The starting design was a 118-residue nanobody (VHH) directed at a histidine kinase/HSP90-like ATPase domain-containing protein from Candidatus Epulonipiscium sp. All structures and binding changes described here came from computation, and none was observed experimentally.

Target sequence, possibly a single domain of the protein: MDFQALDCTNHIGGSSIELELPYNPVYVSSARLTASSIATHMGFDIEKIEEIESAISTACTYFIDSYHPSKENFPMFTIEFHVQEKELEIFISSNLLPYPYESNITSDMTMITNLMDDVQLQQQDTKFQIQMSKKLSF

Starting nanobody: QVQLVESGGGLVQAGGSLRLSCAASGSIYIPNIMGWYRQAPGKQRDFLAVINTEGATQYADSVKGRFTISRDNAKNTAYLQMNSLKVEDTAVYYCAALQLEGDPGQYWGQGTQVTVSS

Co-folded model of the target and the binder:
Amino acid sequence: MDFQALDCTNHIGGSSIELELPYNPVYVSSARLTASSIATHMGFDIEKIEEIESAISTACTYFIDSYHPSKENFPMFTIEFHVQEKELEIFISSNLLPYPYESNITSDMTMITNLMDDVQLQQQDTKFQIQMSKKLSF
Amino acid sequence: QVQLVESGGGLVQAGGSLRLSCAASGSIYIPNIMGWYRQAPGKQRDFLAVINTEGATQYADSVKGRFTISRDNAKNTAYLQMNSLKVEDTAVYYCAALQLEGDPGQYWGQGTQVTVSS
Repeated sequence: MDFQALDCTNHIGGSSIELELPYNPVYVSSARLTASSIATHMGFDIEKIEEIESAISTACTYFIDSYHPSKENFPMFTIEFHVQEKELEIFISSNLLPYPYESNITSDMTMITNLMDDVQLQQQDTKFQIQMSKKLSF
Repeated sequence: QVQLVESGGGLVQAGGSLRLSCAASGSIYIPNIMGWYRQAPGKQRDFLAVINTEGATQYADSVKGRFTISRDNAKNTAYLQMNSLKVEDTAVYYCAALQLEGDPGQYWGQGTQVTVSS
């Protein structure tokens, strides 16, 4: 596994943790474990942690399945975890263009929407991003 | 709801060229990604090329250098210019789109037949 070292930045009012992962399904477990660790420290219960893990697995798998390798590069996608006082925000981004694939963004987004409190898709220039969040409930 | 209609397919001799078109309609938004795929008889559908609204592209290695994807956002249309065609390029060619605004989702056209004869 070729990680860039975790970019853990602690900011007053929030923390930011960043992973860069190759387009290889072997590393989806790294994303899940990181999400689980962060959610545990924030105080999410086990059911919520499992929902976060499932959502991030679905999103990572979508990016991995959307990858079309070229001879020139060794691409990575990025996961950013933004830890707020009562909310975990997750941004999954790629500089590679997703291709429309038969099996598919609609089904994956429905699943993520059922698991998370907010889900958005964005494209800016060449970046494609799935943003998702979950609130700590009382 | 986005609808995609391909045109420009047909019969062509090996070494020749064709230009496929895919007109998108049914939304006030243009698709964020448009792409081309093909499926030969008895084979899985293969990725060929994608393009975003800013003109950035990605190609399958098998067609790089021979095929060019482009789009005209004002006409809500994507194009596939296919040069140096080979018999093995014979397939049904499908347009696909990814829409992020309005009705988000993936959309497919019905396909257009391309037949390359020797």

Residues are numbered sequentially along each chain, not by an antibody scheme. The binder lay along the target loop spanning L96 to Y101, touching it with all three CDRs and with framework residues Y37, F47 and W108. CDR3 also reached the target's helical I105 and strand residues L121, Q123 and F128, while CDR2 approached the target's D125.

Each candidate was made from the best design so far, called the reference, and compared with it. Edited residues always belong to the binder.

## Candidate 1: I33->S

I33, in CDR1, rested against the target's L97, P98 and P100. The I33->S variant's affinity probably sank below that of the reference, the starting design. No reliable pose emerged. Serine is small and polar, so it plausibly left this nonpolar patch uncovered.

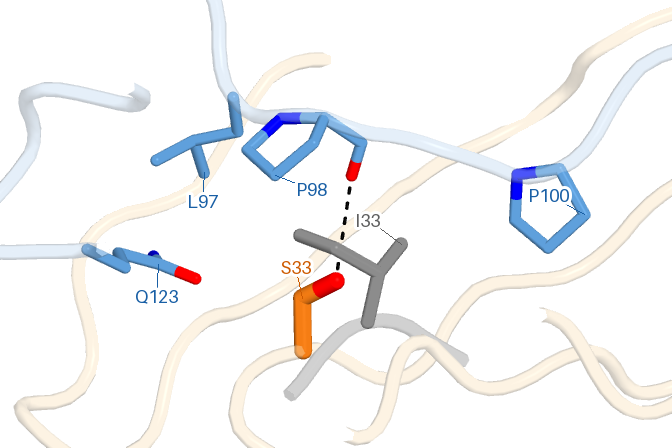
I33->S beside target L97, P98, P100 and Q123, with the old side chain gray, the new one orange and target residues blue. In every panel, a dashed line is a polar contact in that particular model; the description keeps to bonds found in a majority of the models.

## Candidate 2: L100->D

L100, in CDR3, lay against the target's L121, Q122, Q123 and F128. In this binder, L100->D reduced predicted binding, and the complex could not be modelled with confidence. Burying a carboxylate against leucine and phenylalanine would cost hydration with little in return.

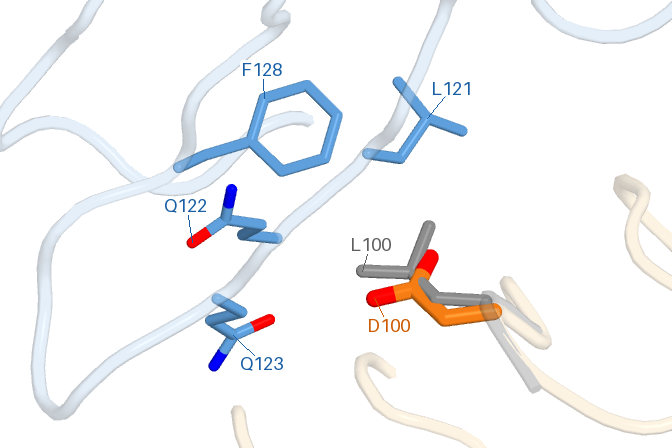
L100->D laid onto the earlier design's pose, with target L121, Q122, Q123 and F128.

## Candidate 3: N32->D

N32, in CDR1, only grazed the target's Q123. When N32->D was introduced into the reference, computed binding declined, and the pose became uncertain. So light a contact explains little, though the edit kept the shape and added a negative charge, which may have been unwelcome.

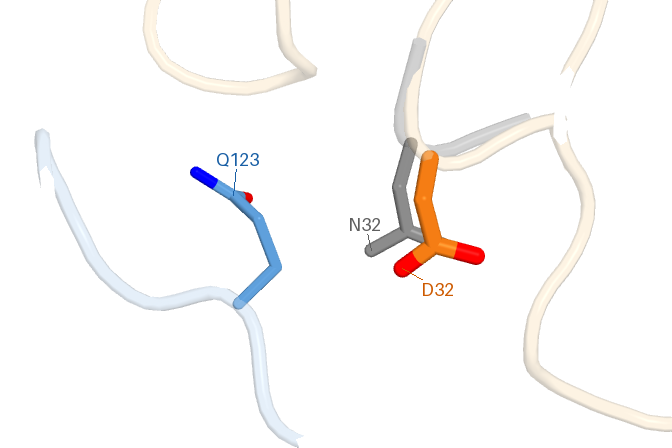
N32->D near target Q123.

## Candidate 4: L98->P/G105->H

In CDR3, L98 nestled against the target's P98, I105 and F128, while G105 brushed the target's I105 and T106. The L98->P/G105->H variant's affinity probably fell below the reference's, and it had no dependable pose. Proline could have distorted the loop, or histidine crowded the target helix; their effects could not be separated.

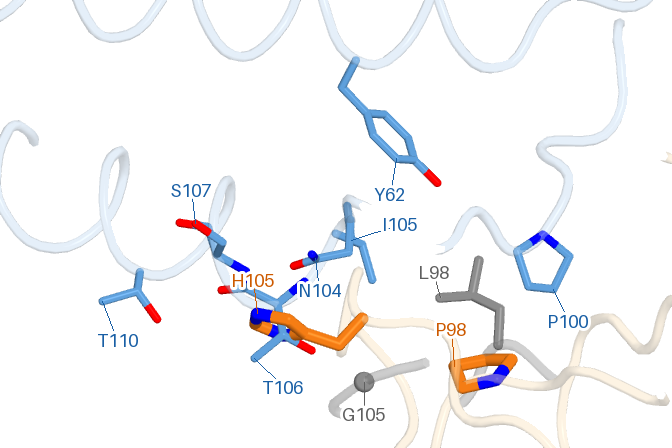
L98->P/G105->H laid onto the earlier design's pose, with target residues including Y62, P100, I105 and T106.

## Candidate 5: A97->P

A97, at the base of CDR3, made marginal contact with the target's P100. In this binder, A97->P sharply reduced predicted binding and left the placement unresolved. Proline lacks a backbone NH and restricts torsion, so it may have disrupted the strand that launches CDR3.

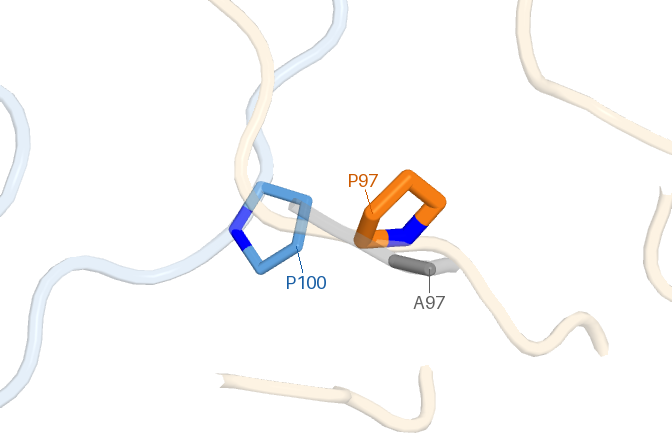
A97->P laid onto the earlier design's pose, near target P100.

## Candidate 6: L98->E

L98 still sat among the target's P98, I105 and F128. When L98->E was introduced, modelled binding declined, with no trustworthy pose. These nonpolar neighbours offer a charged side chain no partner, which likely accounts for the loss.

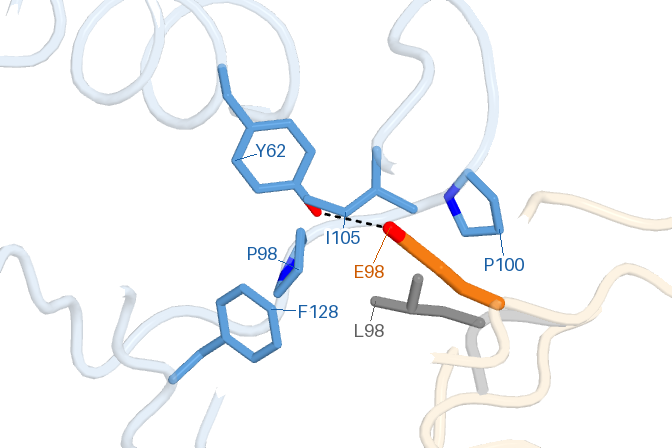
L98->E among target Y62, P98, P100, I105 and F128.

## Candidate 7: I33->H

I33 covered the target's L97, P98 and P100. The I33->H variant's affinity probably dropped below the reference's, and its position on the target was unclear. With both serine and the larger histidine faring poorly, the site appeared to want aliphatic character more than mere volume.

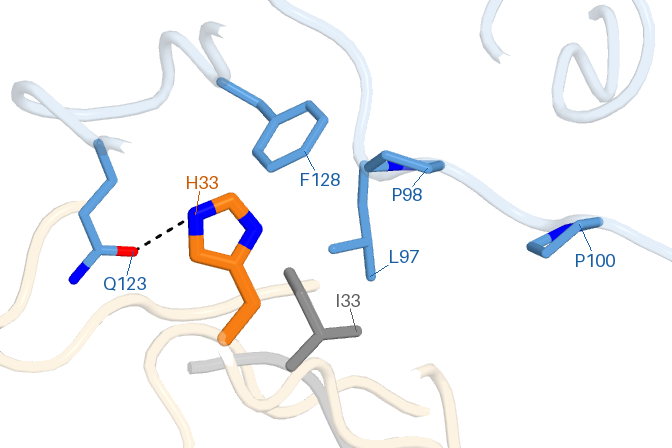
I33->H with target L97, P98, P100, Q123 and F128.

## Candidate 8: A96->F/G105->A

A96, at the start of CDR3, touched the target's P100, and G105 skimmed the target's I105 and T106. Together, A96->F/G105->A greatly boosted predicted binding, and this candidate became the reference.

F96 reached the target's Y99 as well as P100, while A105 remained peripheral. Elsewhere, the binder's E54 gained a hydrogen bond to the backbone of target D125 and its P104 met target I105, although some contacts lapsed, including that of L98 with target F128. An aromatic ring suits tyrosine and proline surfaces, and alanine may have steadied CDR3, but neither edit could claim the gain alone.

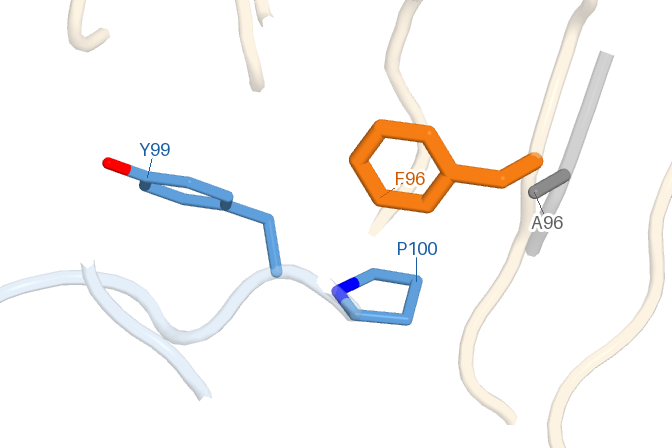
A96->F beside target Y99 and P100.

## Candidate 9: A56->D/F96->T

A56, in CDR2, lightly touched the target's L97, D125 and T126, and F96 lay on the target's Y99 and P100. When A56->D/F96->T was introduced, computed binding declined steeply.

D56 contacted target T126, and T96 kept P100 but lost Y99. The binder's N52 and E54 lost their hydrogen bonds to the backbone of target D125. Removing the ring, placing an acid near D125, or both could have been responsible.

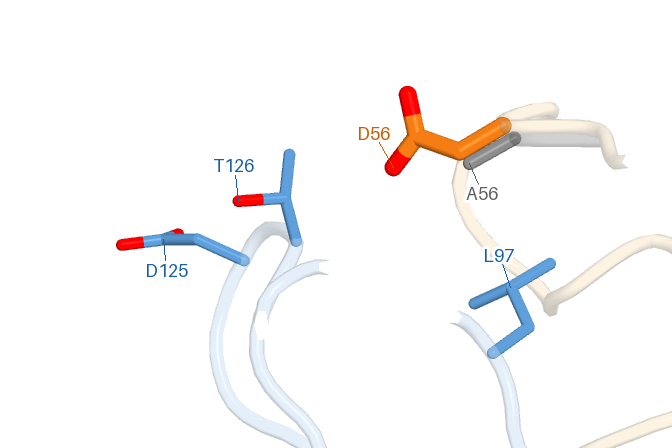
A56->D near target L97, D125 and T126.

## Candidate 10: N52->H

N52, in CDR2, fitted against the target's L97 and Q123, hydrogen bonding to Q123 and the D125 backbone. The N52->H variant's affinity probably sank far below the reference's. No convincing pose was found, and the ring may have been too bulky for this space.

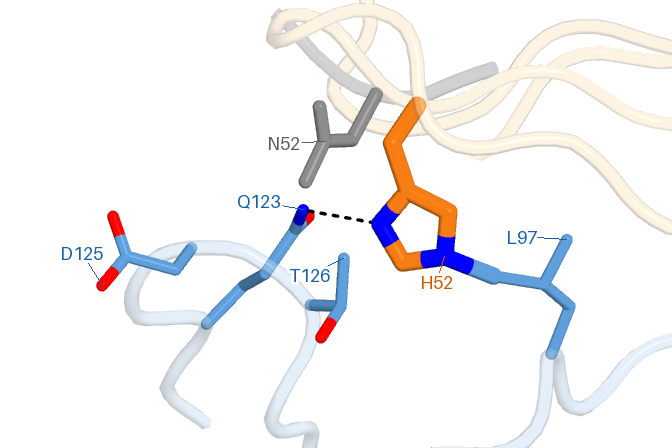
N52->H with target L97, Q123, D125 and T126.

## Candidate 11: N52->T

The same asparagine, with its bonds to target Q123 and D125, was next changed to threonine. In this binder, N52->T boosted predicted binding, and the edit was carried forward.

T52 kept contact with target L97 and Q123 but formed no hydrogen bonds to the target. The binder's E54 switched its hydrogen bond to target Q123, escaping the like charge of D125, and framework R45 and F47 picked up target Y101 and H68, respectively. Compact fit therefore seemed to matter more at position 52 than hydrogen bonding.

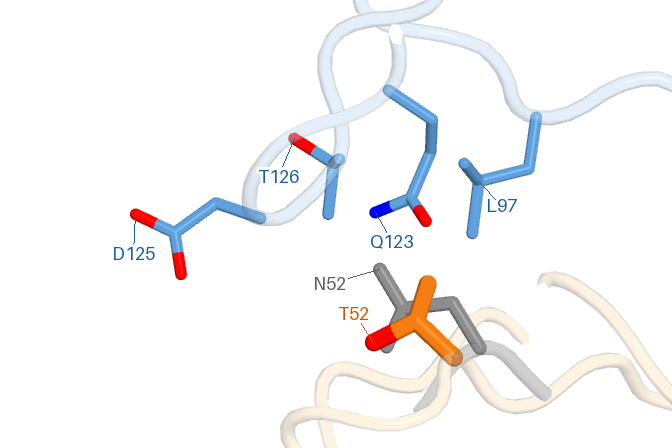
N52->T with target L97, Q123, D125 and T126.

## Candidate 12: N32->Q

N32 sat at the rim, just reaching the target's Q123. When N32->Q was introduced, modelled binding improved, giving a new reference.

Q32 touched Q123 just as faintly. The binder's E54 returned from target Q123 to the D125 backbone, and its L98 gained target P100. These shifts do not clearly explain the improvement, though glutamine, unlike the earlier aspartate, kept the position neutral.

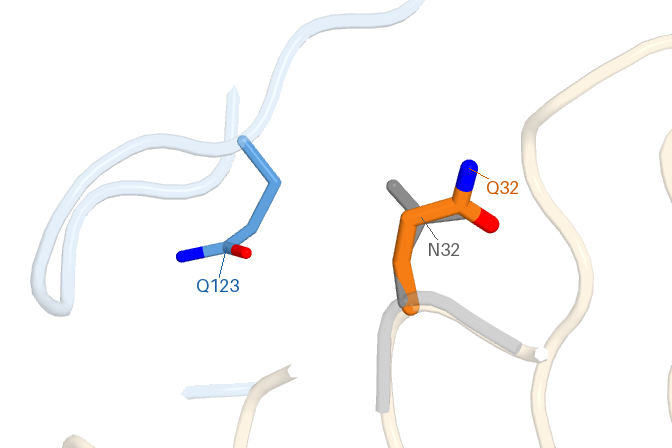
N32->Q near target Q123.

## Candidate 13: E54->H

E54, in CDR2, hydrogen bonded to the backbone of target D125 while lying near its negative side chain. The E54->H variant's affinity probably fell far below the reference's. H54 made no lasting contact with the target. The lost hydrogen bond apparently outweighed any relief from charge repulsion.

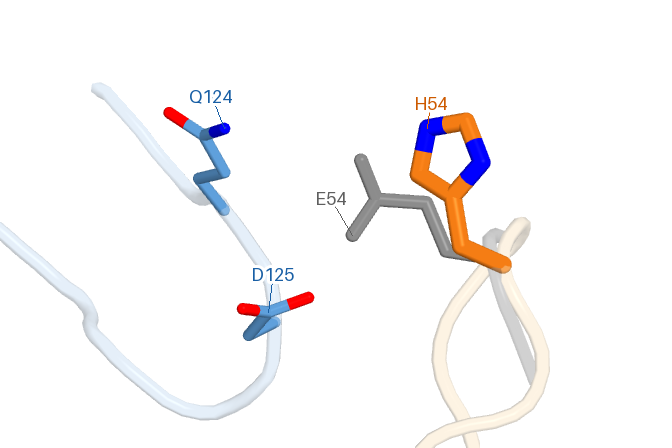
E54->H near target Q124 and D125.

## Candidate 14: A105->P

A105 had only glancing contact with the target's I105 and T106. In this binder, A105->P greatly reduced predicted binding. P105 did not engage the target steadily, and the binder's L98 slipped from target P98 and P100 toward F128. The rigid residue likely reshaped CDR3, disturbing contacts well beyond its own.

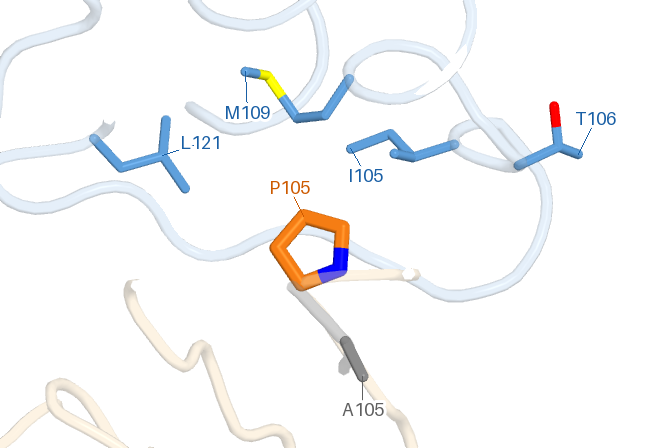
A105->P near target I105, T106, M109 and L121.

## Candidate 15: F96->H

F96 spanned the target's Y99 and P100. When F96->H was introduced, computed binding declined sharply.

H96 retained only P100. The binder's Y37 also lost target Y99, and its Q58 lost target H68. This single edit showed that phenylalanine mattered in the model, probably because a large nonpolar ring covers this surface better than a smaller, polar one.

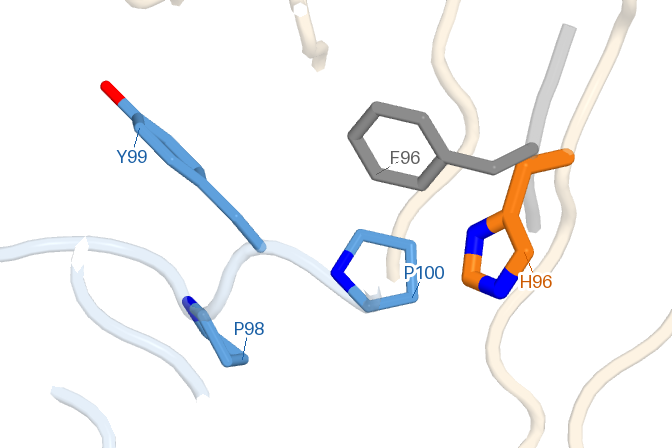
F96->H beside target P98, Y99 and P100.

## Candidate 16: L98->F

L98 now lay against the target's P98, P100 and I105. The L98->F variant's affinity probably sank far below the reference's.

F98 touched target P98, Y99 and P100 but not I105, and the binder's E54 lost its bond to the target D125 backbone. The ring may have been too large to settle here without shifting the binder.

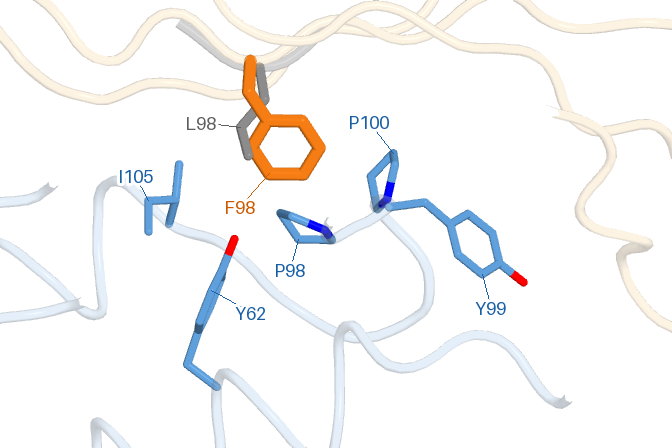
L98->F among target Y62, P98, Y99, P100 and I105.

## Candidate 17: L98->I

The same leucine, bridging target P98, P100 and I105, was changed to its isomer. In this binder, L98->I left predicted binding about the same, and the reference kept leucine. I98 held the target's prolines but lost I105, while the binder's I33 gained target F128. Similar size and hydrophobicity evidently sufficed.

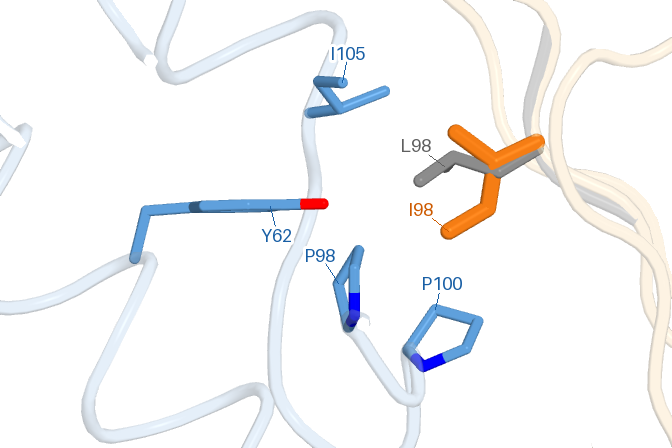
L98->I among target Y62, P98, P100 and I105.

## Candidate 18: L98->N/L100->F

L98 contacted the target's P98, P100 and I105, and L100 the target's L121 and F128. When L98->N/L100->F was introduced, modelled binding declined steeply, and no credible pose remained. A polar residue at 98 could have been enough, so the effect of phenylalanine at 100 stayed unknown.

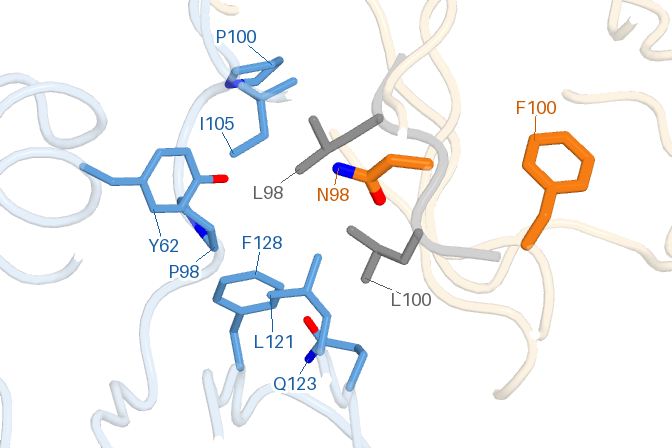
L98->N/L100->F with target residues including P98, P100, I105, L121 and F128.

## The resulting design

The best design overall was candidate 12, carrying N32->Q/N52->T/A96->F/G105->A. Its interface was modelled confidently, and its predicted binding was far better than the starting design's.

Final sequence: QVQLVESGGGLVQAGGSLRLSCAASGSIYIPQIMGWYRQAPGKQRDFLAVITTEGATQYADSVKGRFTISRDNAKNTAYLQMNSLKVEDTAVYYCFALQLEGDPAQYWGQGTQVTVSS

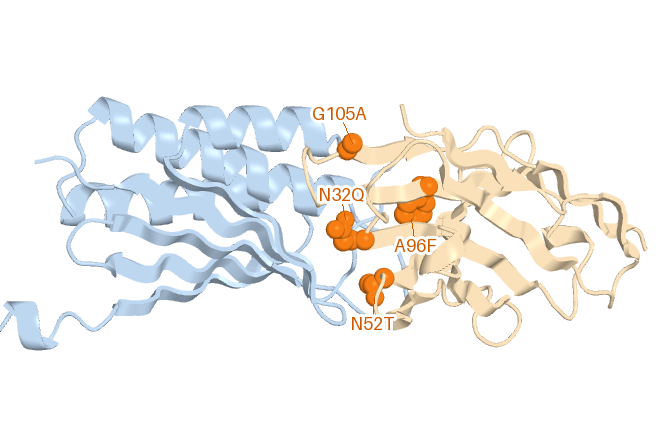
The final complex, with the target pale blue, the binder pale orange and side chains that differ from the start as orange spheres.

## What this target wants

The predictions favored nonpolar cover, matched in size, over the target's L97 to P100 loop. That meant phenylalanine at binder position 96 against target Y99 and P100, leucine or isoleucine at 98 against the prolines, and isoleucine at 33. Leucine at 100 suited the neighbouring patch of target L121 and F128. The binder's Y37, F47, Q58, P104 and Q106 also contributed contacts, but were never varied.

Near target Q123 and D125, the predictions favored a compact threonine at binder position 52, glutamate at 54 within hydrogen-bonding reach of the target, and neutral glutamine at 32. Alanine at 105 was compatible with the best design, though its own contribution was not isolated.

They disfavored polar or charged side chains on the nonpolar patches, extra bulk at 52 or 98, aspartate at 32, histidine at 54, and proline at 97 or 105, where even residues that scarcely touched the target appeared to govern how CDR3 met it.